Designing a minibinder against a bacterial type 11 methyltransferase

How can a small helical protein grip a surface that mixes leucines and aromatic rings with polar groups? Covering nonpolar side chains releases ordered water, but any polar group buried along the way needs a new hydrogen-bond partner. Here a 75-residue minibinder faces that problem at a mostly helical site on a bacterial type 11 methyltransferase. All structures and binding effects described here come from computation rather than experiment.

Target sequence: MTFIDKIQVAERLRYGQRLALELGCGPRKRYADAIGIDRLDYPGVDMVGDVFEILRSLPTACVQSVHAYHFFEHVIDLPALLEEIARVLKPGGLLDVEVPHFANPYFYSDPTHSKFFGLYTFSYLARDGLFHRRVPGYGGTVFFELVDVRLDFDSPFLVRGLIKRTIGPLFNLTRWLQEFYEENLCYVLPCYQLRFSLRRLP

Starting binder: SIRKELRKIMFKAATLVKNGDYDELAKYFRKSHKKYAKNPKVQKYIFALFILVILIYLSYPGEYDEFIEDLKKAQ

The predicted pose of the binder on its target:
Amino acid sequence: MTFIDKIQVAERLRYGQRLALELGCGPRKRYADAIGIDRLDYPGVDMVGDVFEILRSLPTACVQSVHAYHFFEHVIDLPALLEEIARVLKPGGLLDVEVPHFANPYFYSDPTHSKFFGLYTFSYLARDGLFHRRVPGYGGTVFFELVDVRLDFDSPFLVRGLIKRTIGPLFNLTRWLQEFYEENLCYVLPCYQLRFSLRRLP
Amino acid sequence: SIRKELRKIMFKAATLVKNGDYDELAKYFRKSHKKYAKNPKVQKYIFALFILVILIYLSYPGEYDEFIEDLKKAQ
């Protein structure tokens, strides 16, 4: 009721069209075939409104993938978002997330950011077979398995960006190196963002 | 892939550092660097890789074996 559906999404999903969502897609959707969802009415946004209300309107197990780029850091109830994403995903479906790293100095300049993200953030909320450090679970149903985590290094400044993109990728060679980086070096050579890949459990 | 090659190079460099085989480490650096003479981007990764291995050894010697074992598993 409180959202705009420009393309009759429920009908298209019934016929197997557009089997992906992009949450918080902004003025330029990264995946042309994904259903673009945003609070603001940009060109290319297919559904305009609150992401939770839009997700609730969609059928169970209707998409194969969900993508969110610099969106999750604005979400207050992250467990509730994950539960609703799990509902709309087919079993074995994928969730790809990009969020600022907690040591990113530009994270704090955006007054809409409400969450800190590090290597282990989804380890509290998903099944984690990746990292050596174990974190507690917060109870409740676990809907996802953590498949991959990547550190992305960049800078708006040319020379600093070149240095980060040369050295930074080495920390992604193994999980031990990722964990070593975040514990010891992340404030000296700040990571720009994290990429998470999660798979919906059966 | 280049990621797989870099892991392999890092594992051997880390093993040479652990064993104190610094003459062999220097030879291996020169060989690895020369192998990618036509790819300066990869040469930069190799240089940074050797420095990183040495820094990990000096900074965290008590956990260095875990680092090597993690690299071995990634082979």
């Amino acid at each position: 009721m409180t959202f705009i559906d420009k393309i009759q999404v429920a009908e298209r999903l019934r016929y197997g069209q557009r089997l992906a969502l992009e949450l918080g897609c902004g003025p330029r959707k990264r995946y042309a075939d994904a259903i673009g969802i945003d609070r603001l009415d940009y060109p290319g946004v297919d559904m305009v409104g609150d992401v939770f209300e839009i997700l609730r309107s969609l059928p169970t197990a209707c998409v194969q993938s969900v993508h969110a780029y610099h969106f999750f850091e604005h979400v207050i109830d992250l467990p509730a978002l994950l539960e609703e994403i799990a509902r709309v995903l087919k079993p074995g479906g994928l969730l790809d997330v990009e969020v600022p790293h907690f040591a990113n100095p530009y994270f704090y300049s955006d007054p809409t950011h409400s969450k800190f993200f590090g290597l282990y953030t989804f380890s509290y909320l998903a099944r984690d077979g990746l990292f050596h450090r174990r974190v507690p679970g917060y109870g409740g149903t676990v809907f996802f398995e953590l498949v991959d985590v990547r550190l992305d290094f960049d800078s708006p400044f040319l020379v600093r960006g070149l240095i980060k993109r040369t050295i930074g990728p080495l920390f992604n060679l193994t999980r031990w190196l990722q964990e070593f980086y975040e514990e010891n070096l992340c404030y000296v050579l700040p990571c720009y963002q994290l990429r998470f890949s999660l798979r919906r459990l059966p | 892939s280049i990621r797989k090659e870099l892991r392999k190079i890092m594992f051997k460099a880390a093993t040479l550092v652990k064993n104190g085989d610094y003459d062999e480490l220097a030879k291996y650096f020169r060989k690895s660097h020369k192998k990618y003479a036509k790819n300066p981007k990869v040469q930069k990764y190799i240089f940074a890789l050797f420095i990183l291995v040495i820094l990990i050894y000096l900074s965290y010697p008590g956990e260095y074996d875990e680092f090597i074992e993690d690299l071995k598993k990634a082979q």

Each swap is made in the binder, and each variant is built on and compared with the best design so far, initially the starting one.

Variant 1. What does I56G do in helix 3? Prediction: it destabilizes the complex. I56 packs against the target's W176 and F180, whereas the glycine variant has no reliable pose. Glycine offers these rings no side chain and also favors helices poorly, so either effect could be responsible.

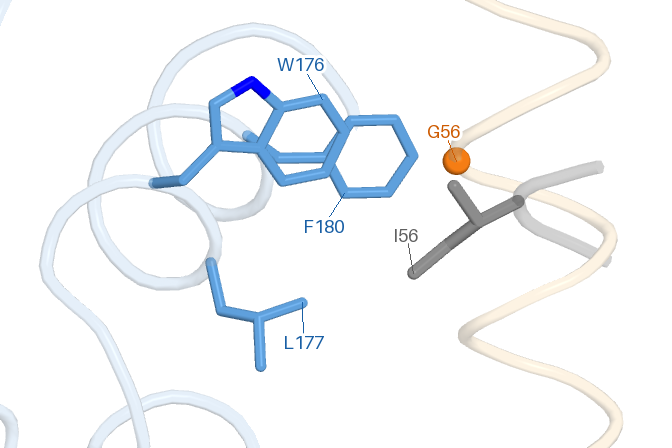
I56G beside target W176, L177 and F180, with the old side chain gray, the new one orange and target residues blue. Dashes in these pictures mark polar contacts in a single prediction; some don't hold up in repeat predictions, and the text doesn't count them.

Variant 2. How do Y45L in helix 3 and D70H in helix 4 fare together? Prediction: the variant is less likely to bind, by the model. Y45 rests on target T166 and P169, while D70 hydrogen-bonds to target H132, T174 and the W176 backbone. Histidine may fit that polar cluster poorly, but the new pose is uncertain and the swaps cannot be separated.

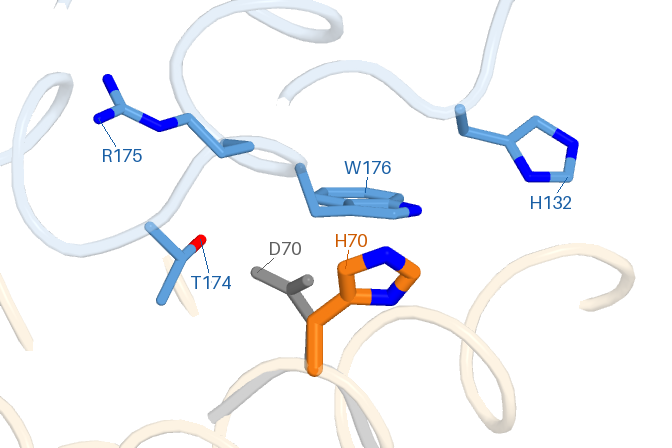
D70H near target H132, T174, R175 and W176.

Variant 3. What follows from M10Y in helix 1? Prediction: the modelled interaction gets weaker. M10 lies against target L173 and L177, and with tyrosine the binder cannot be placed with confidence. A flexible chain probably adapts to these leucines more easily than a rigid ring with a hydroxyl.

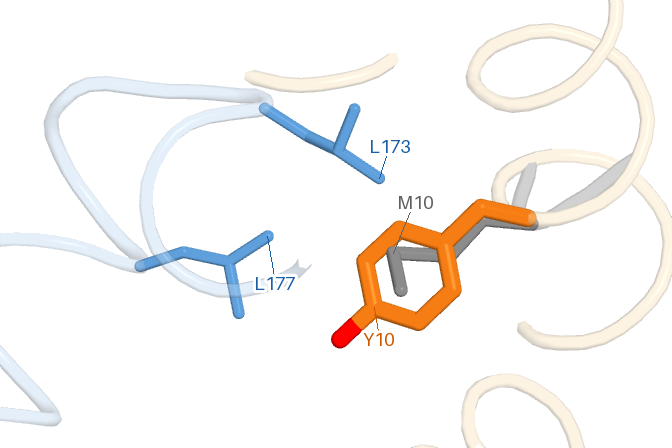
M10Y laid onto the earlier design's pose, with target L173 and L177.

Variant 4. What is the effect of R7G, also in helix 1? Prediction: it underperforms in silico. R7 both leans on target L173 and hydrogen-bonds to its backbone. Glycine can supply neither side-chain contact, which may explain why no clear binding arrangement emerges.

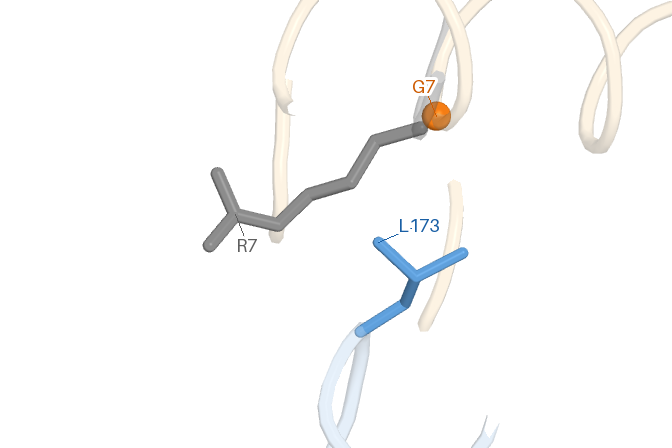
R7G next to target L173.

Variant 5. How does F67D, in helix 4, compare? Prediction: it scores below the starting design. F67 covers target W176 and L177. The variant's pose is unresolved, but putting a carboxylate against these hydrophobic side chains would probably cost it water with little in return.

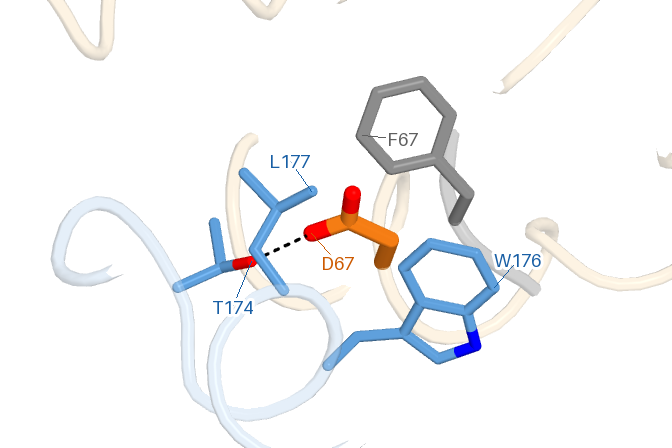
F67D with target T174, W176 and L177.

Variant 6. What happens with L52Y in helix 3? Prediction: binding becomes less likely. L52 nestles against target L170 and F171, and the tyrosine version yields no dependable model of the complex. The spot may prefer a compact, wholly nonpolar side chain.

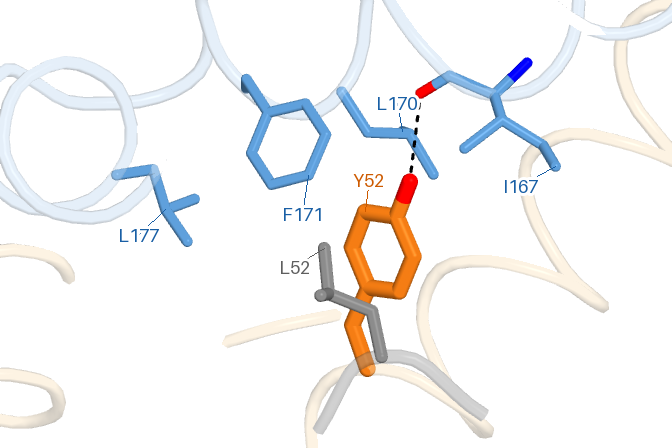
L52Y among target I167, L170, F171 and L177.

Variant 7. What does Y45S do in helix 3? Prediction: it stabilizes the complex and becomes the best design so far. Tyrosine's packing on target T166 and P169 gives way to a hydrogen bond from serine to the T166 backbone. Binder K41 also reaches T166, while binder L52 loses target L170. The ring is apparently dispensable, and a small polar residue may let the helix settle more comfortably.

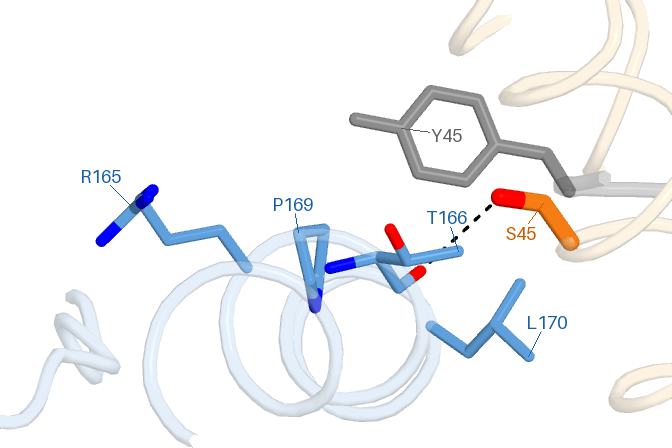
Y45S near target R165, T166, P169 and L170.

Variant 8. With S45 in place, how does F67V fare? Prediction: the modelled interaction gets much weaker, and the pose becomes uncertain. Valine is nonpolar, but probably too short to cover target W176 and L177 as phenylalanine does. Its branching next to the backbone also suits a helix poorly.

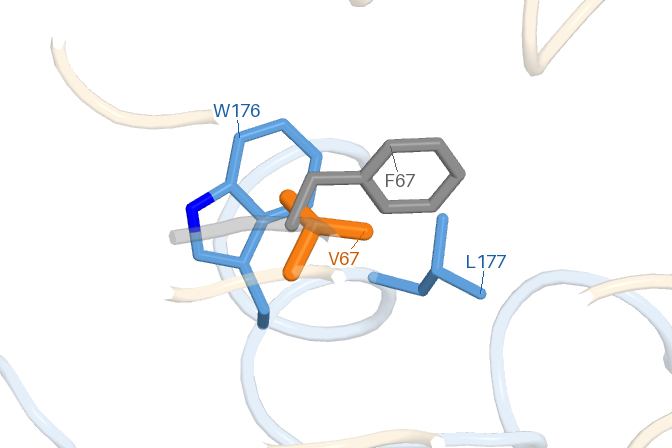
F67V facing target W176 and L177.

Variant 9. What comes of A48S with I56T, both in helix 3? Prediction: the pair underperforms in silico. Like alanine, S48 only grazes target I167 and L170, and T56 keeps isoleucine's contacts with target W176 and F180. Binder L52 gains target L177, and binder L55 and S59 gain F180, but the L6 contact with target L173 and the D70 bond to target T174 disappear. Those losses, or the new hydroxyls in nonpolar surroundings, could account for the decline.

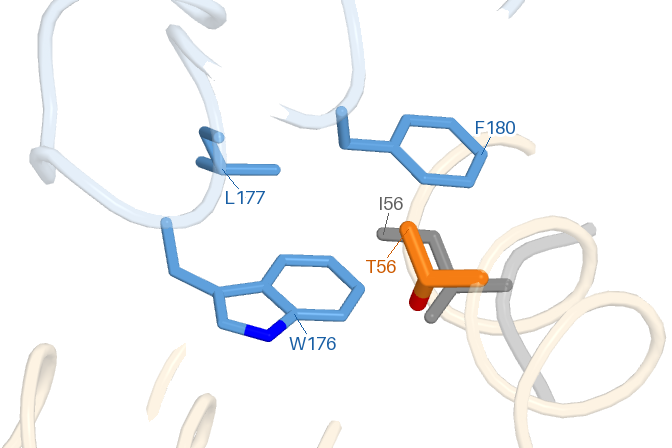
I56T against target W176, L177 and F180.

Variant 10. How does R3H in helix 1 combine with L52Q? Prediction: the variant scores far below the best design so far and has no trustworthy pose. Replacing binder R3 should ease its repulsion with target R150, but glutamine puts a polar amide where leucine meets target F171. A nonpolar preference at position 52 would fit both this result and L52Y, although R3H may contribute.

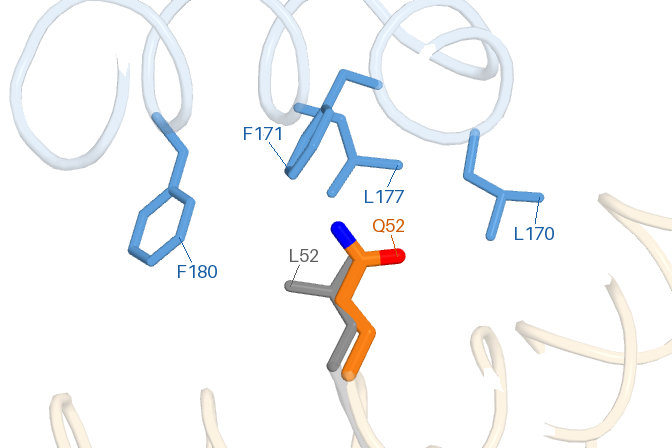
L52Q with target L170, F171, L177 and F180.

Variant 11. What about L6V in helix 1 with D70S? Prediction: the modelled interaction is essentially unchanged, and neither swap is kept. V6 only brushes target L173, where leucine packs, and binder R3 replaces R7 against that residue. S70 retains the hydrogen bond to target T174 but gives up those to H132 and the backbone of R175 and W176. The full aspartate network thus seems unnecessary, at least in this pairing.

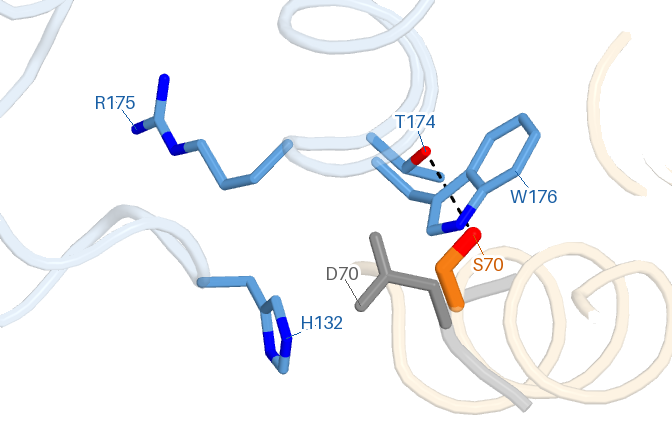
D70S beside target H132, T174, R175 and W176.

Variant 12. What does F67P do? Prediction: it strongly destabilizes the complex, leaving the binder's placement unclear. Proline removes the ring that covers target W176 and L177. It also lacks a backbone NH, so it may distort helix 4.

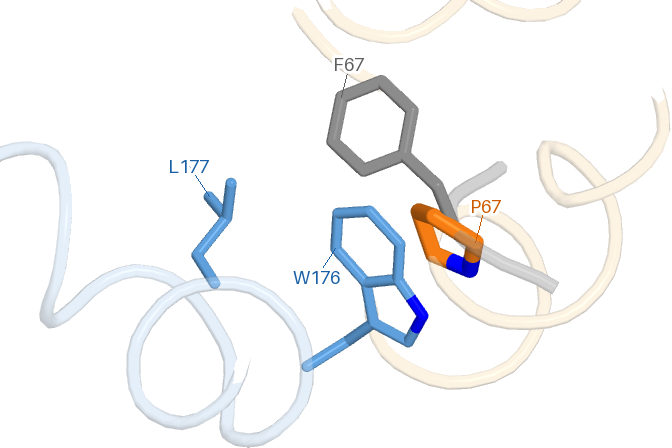
F67P near target W176 and L177.

Variant 13. How do E66R and F67L, neighbors in helix 4, perform? Prediction: they make binding less likely. L67 still meets target W176 and L177, and R66 packs against W176, which glutamate hardly reaches. However, binder K41 loses target T166, and binder D70 loses its bond to target T174. Leucine's shape or the charge reversal could be at fault.

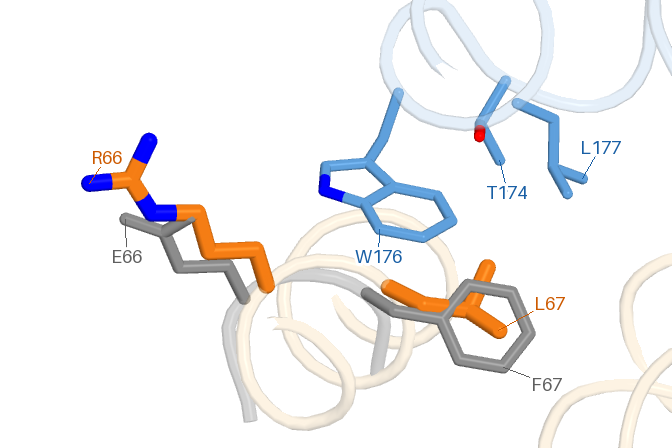
F67L and E66R with target T174, W176 and L177.

Variant 14. What results from Y60F, in the loop after helix 3, plus E63Q in helix 4? Prediction: the variant scores far above the best design so far and replaces it. F60 forfeits tyrosine's hydrogen bond to target N184 but still packs on F180 and N184, and adds L185. Q63 lies against target W176 and F180, whereas glutamate merely skims W176. Binder L52 regains target L170, while K41 and S45 lose target T166 and I56 loses W176. Shedding a hydroxyl and a charge plausibly makes this aromatic patch easier to bury, though neither swap can be credited alone.

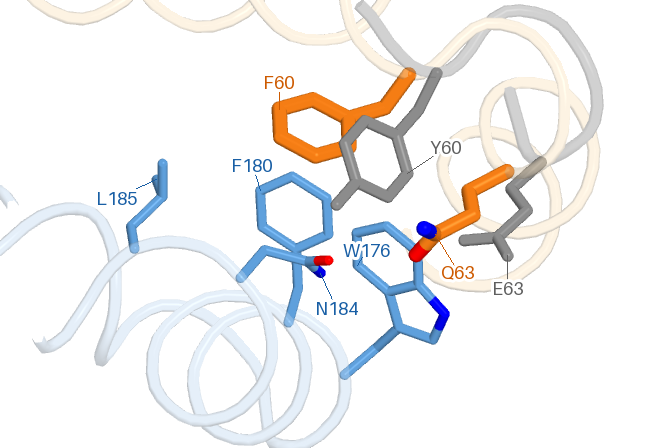
Y60F and E63Q, with the old binder laid onto the new pose, beside target W176, F180, N184 and L185.

Variant 15. On this background, what does S45R do? Prediction: it scores about level, so serine stays. S45 now has only glancing contact with target T166 and L170. Arginine hydrogen-bonds to the backbone of target R165 and T166 and packs on P169 and L170. These extra contacts bring no clear gain, perhaps because immobilizing a long side chain offsets them.

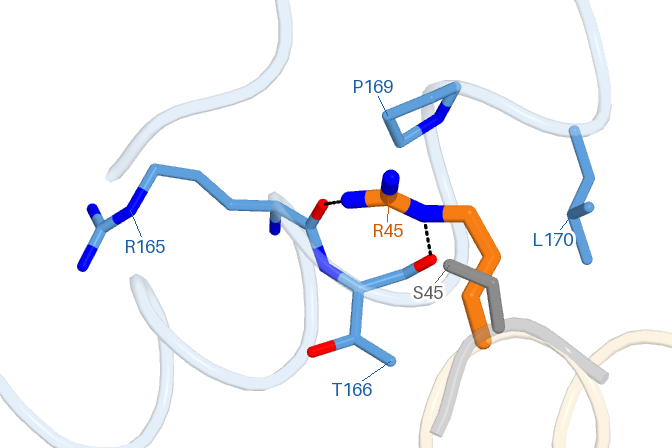
S45R along target R165, T166, P169 and L170.

Variant 16. How does M10W fare with F60T? Prediction: the variant is far less likely to bind, and the model settles on no convincing pose. Tryptophan may crowd target L173 and L177, as tyrosine may have done in place of M10. Threonine, meanwhile, probably cannot match F60's span across target F180, N184 and L185. Either swap could dominate.

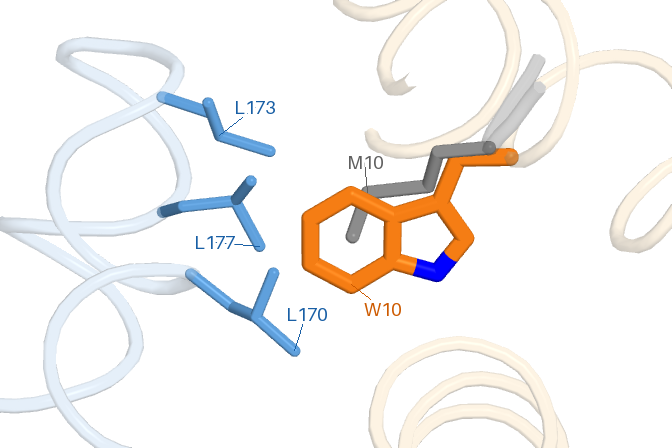
M10W near target L170, L173 and L177.

Variant 17. What is the effect of A48Y with F60M? Prediction: the modelled interaction gets much weaker. Y48 adds target T166 to alanine's contact with I167, but M60 keeps only F180, losing N184 and L185. Binder Q63 leaves target W176 and F180, and L52 leaves target L170. Binder I56 regains W176, and D70 bonds to target H132 and the W176 backbone, without compensating. Extra bulk at 48 may shift the binder, or position 60 may need its ring.

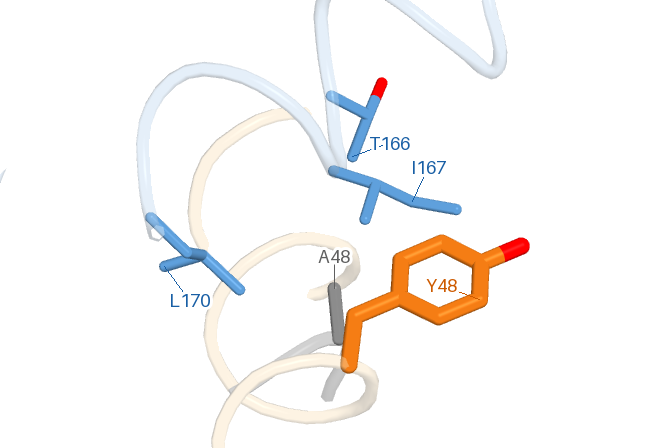
A48Y beside target T166, I167 and L170.

Variant 18. What do K44R in helix 3 and F67M do together? Prediction: they outperform the best design so far in silico and are kept. R44, like lysine, scarcely contacts target T166. M67 packs on the same target W176 and L177 as phenylalanine, and binder M10 loses target L173. The contacts do not explain the gain. Methionine may combine enough reach with a more adaptable shape, but its effect is not isolated.

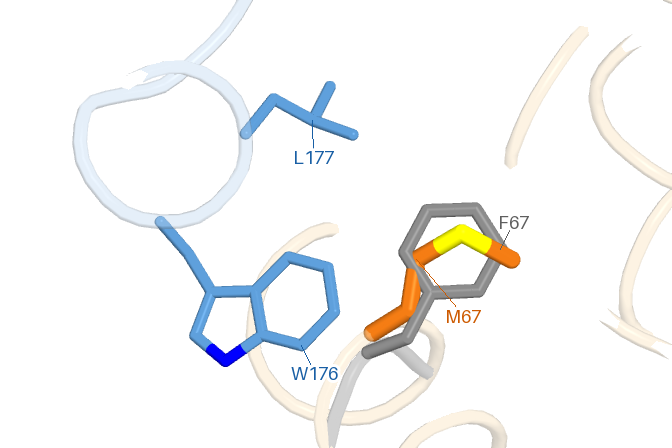
F67M against target W176 and L177.

Variant 18 is the best design overall. It carries K44R, Y45S, Y60F, E63Q and F67M, has a confidently modelled interface, and is predicted to bind far better than the starting design.

Final binder: SIRKELRKIMFKAATLVKNGDYDELAKYFRKSHKKYAKNPKVQRSIFALFILVILIYLSFPGQYDEMIEDLKKAQ

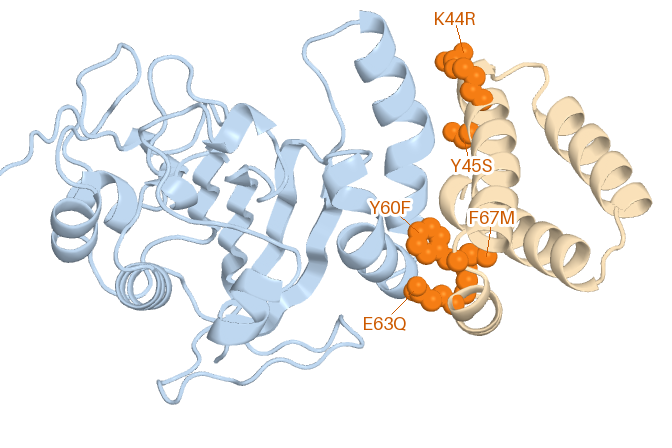
The final complex, with the target pale blue, the binder pale orange and side chains that differ from the start as orange spheres.

What does this target want? The predictions favor close nonpolar cover of its helical surface. Binder L6 and M10 meet target L173 and L177, while binder A48, L49 and L52 cover target I167, L170 and F171. Around target W176 and F180, they favor isoleucine at 56, phenylalanine at 60 paired with neutral glutamine at 63, and a long hydrophobic side chain at 67, either phenylalanine or methionine (tested alongside R44).

Polar binder residues complete the modelled interface: R7 bonds to the target's L173 backbone, Q63 to N184, E66 to W176 and D70 to T174. Serine is tolerated at 70 alongside L6V. At 45, serine scores above tyrosine, and arginine adds no clear benefit.

The predictions disfavor glycine at 7 or 56, tyrosine at 10 or 52, and aspartate, valine or proline at 67. Paired swaps also cast doubt on tryptophan at 10, serine or tyrosine at 48, glutamine at 52, threonine at 56, threonine or methionine at 60, leucine at 67 and histidine at 70. Overall, they appear to favor side chains that fit the hydrophobic surface over those that simply add hydrogen bonds.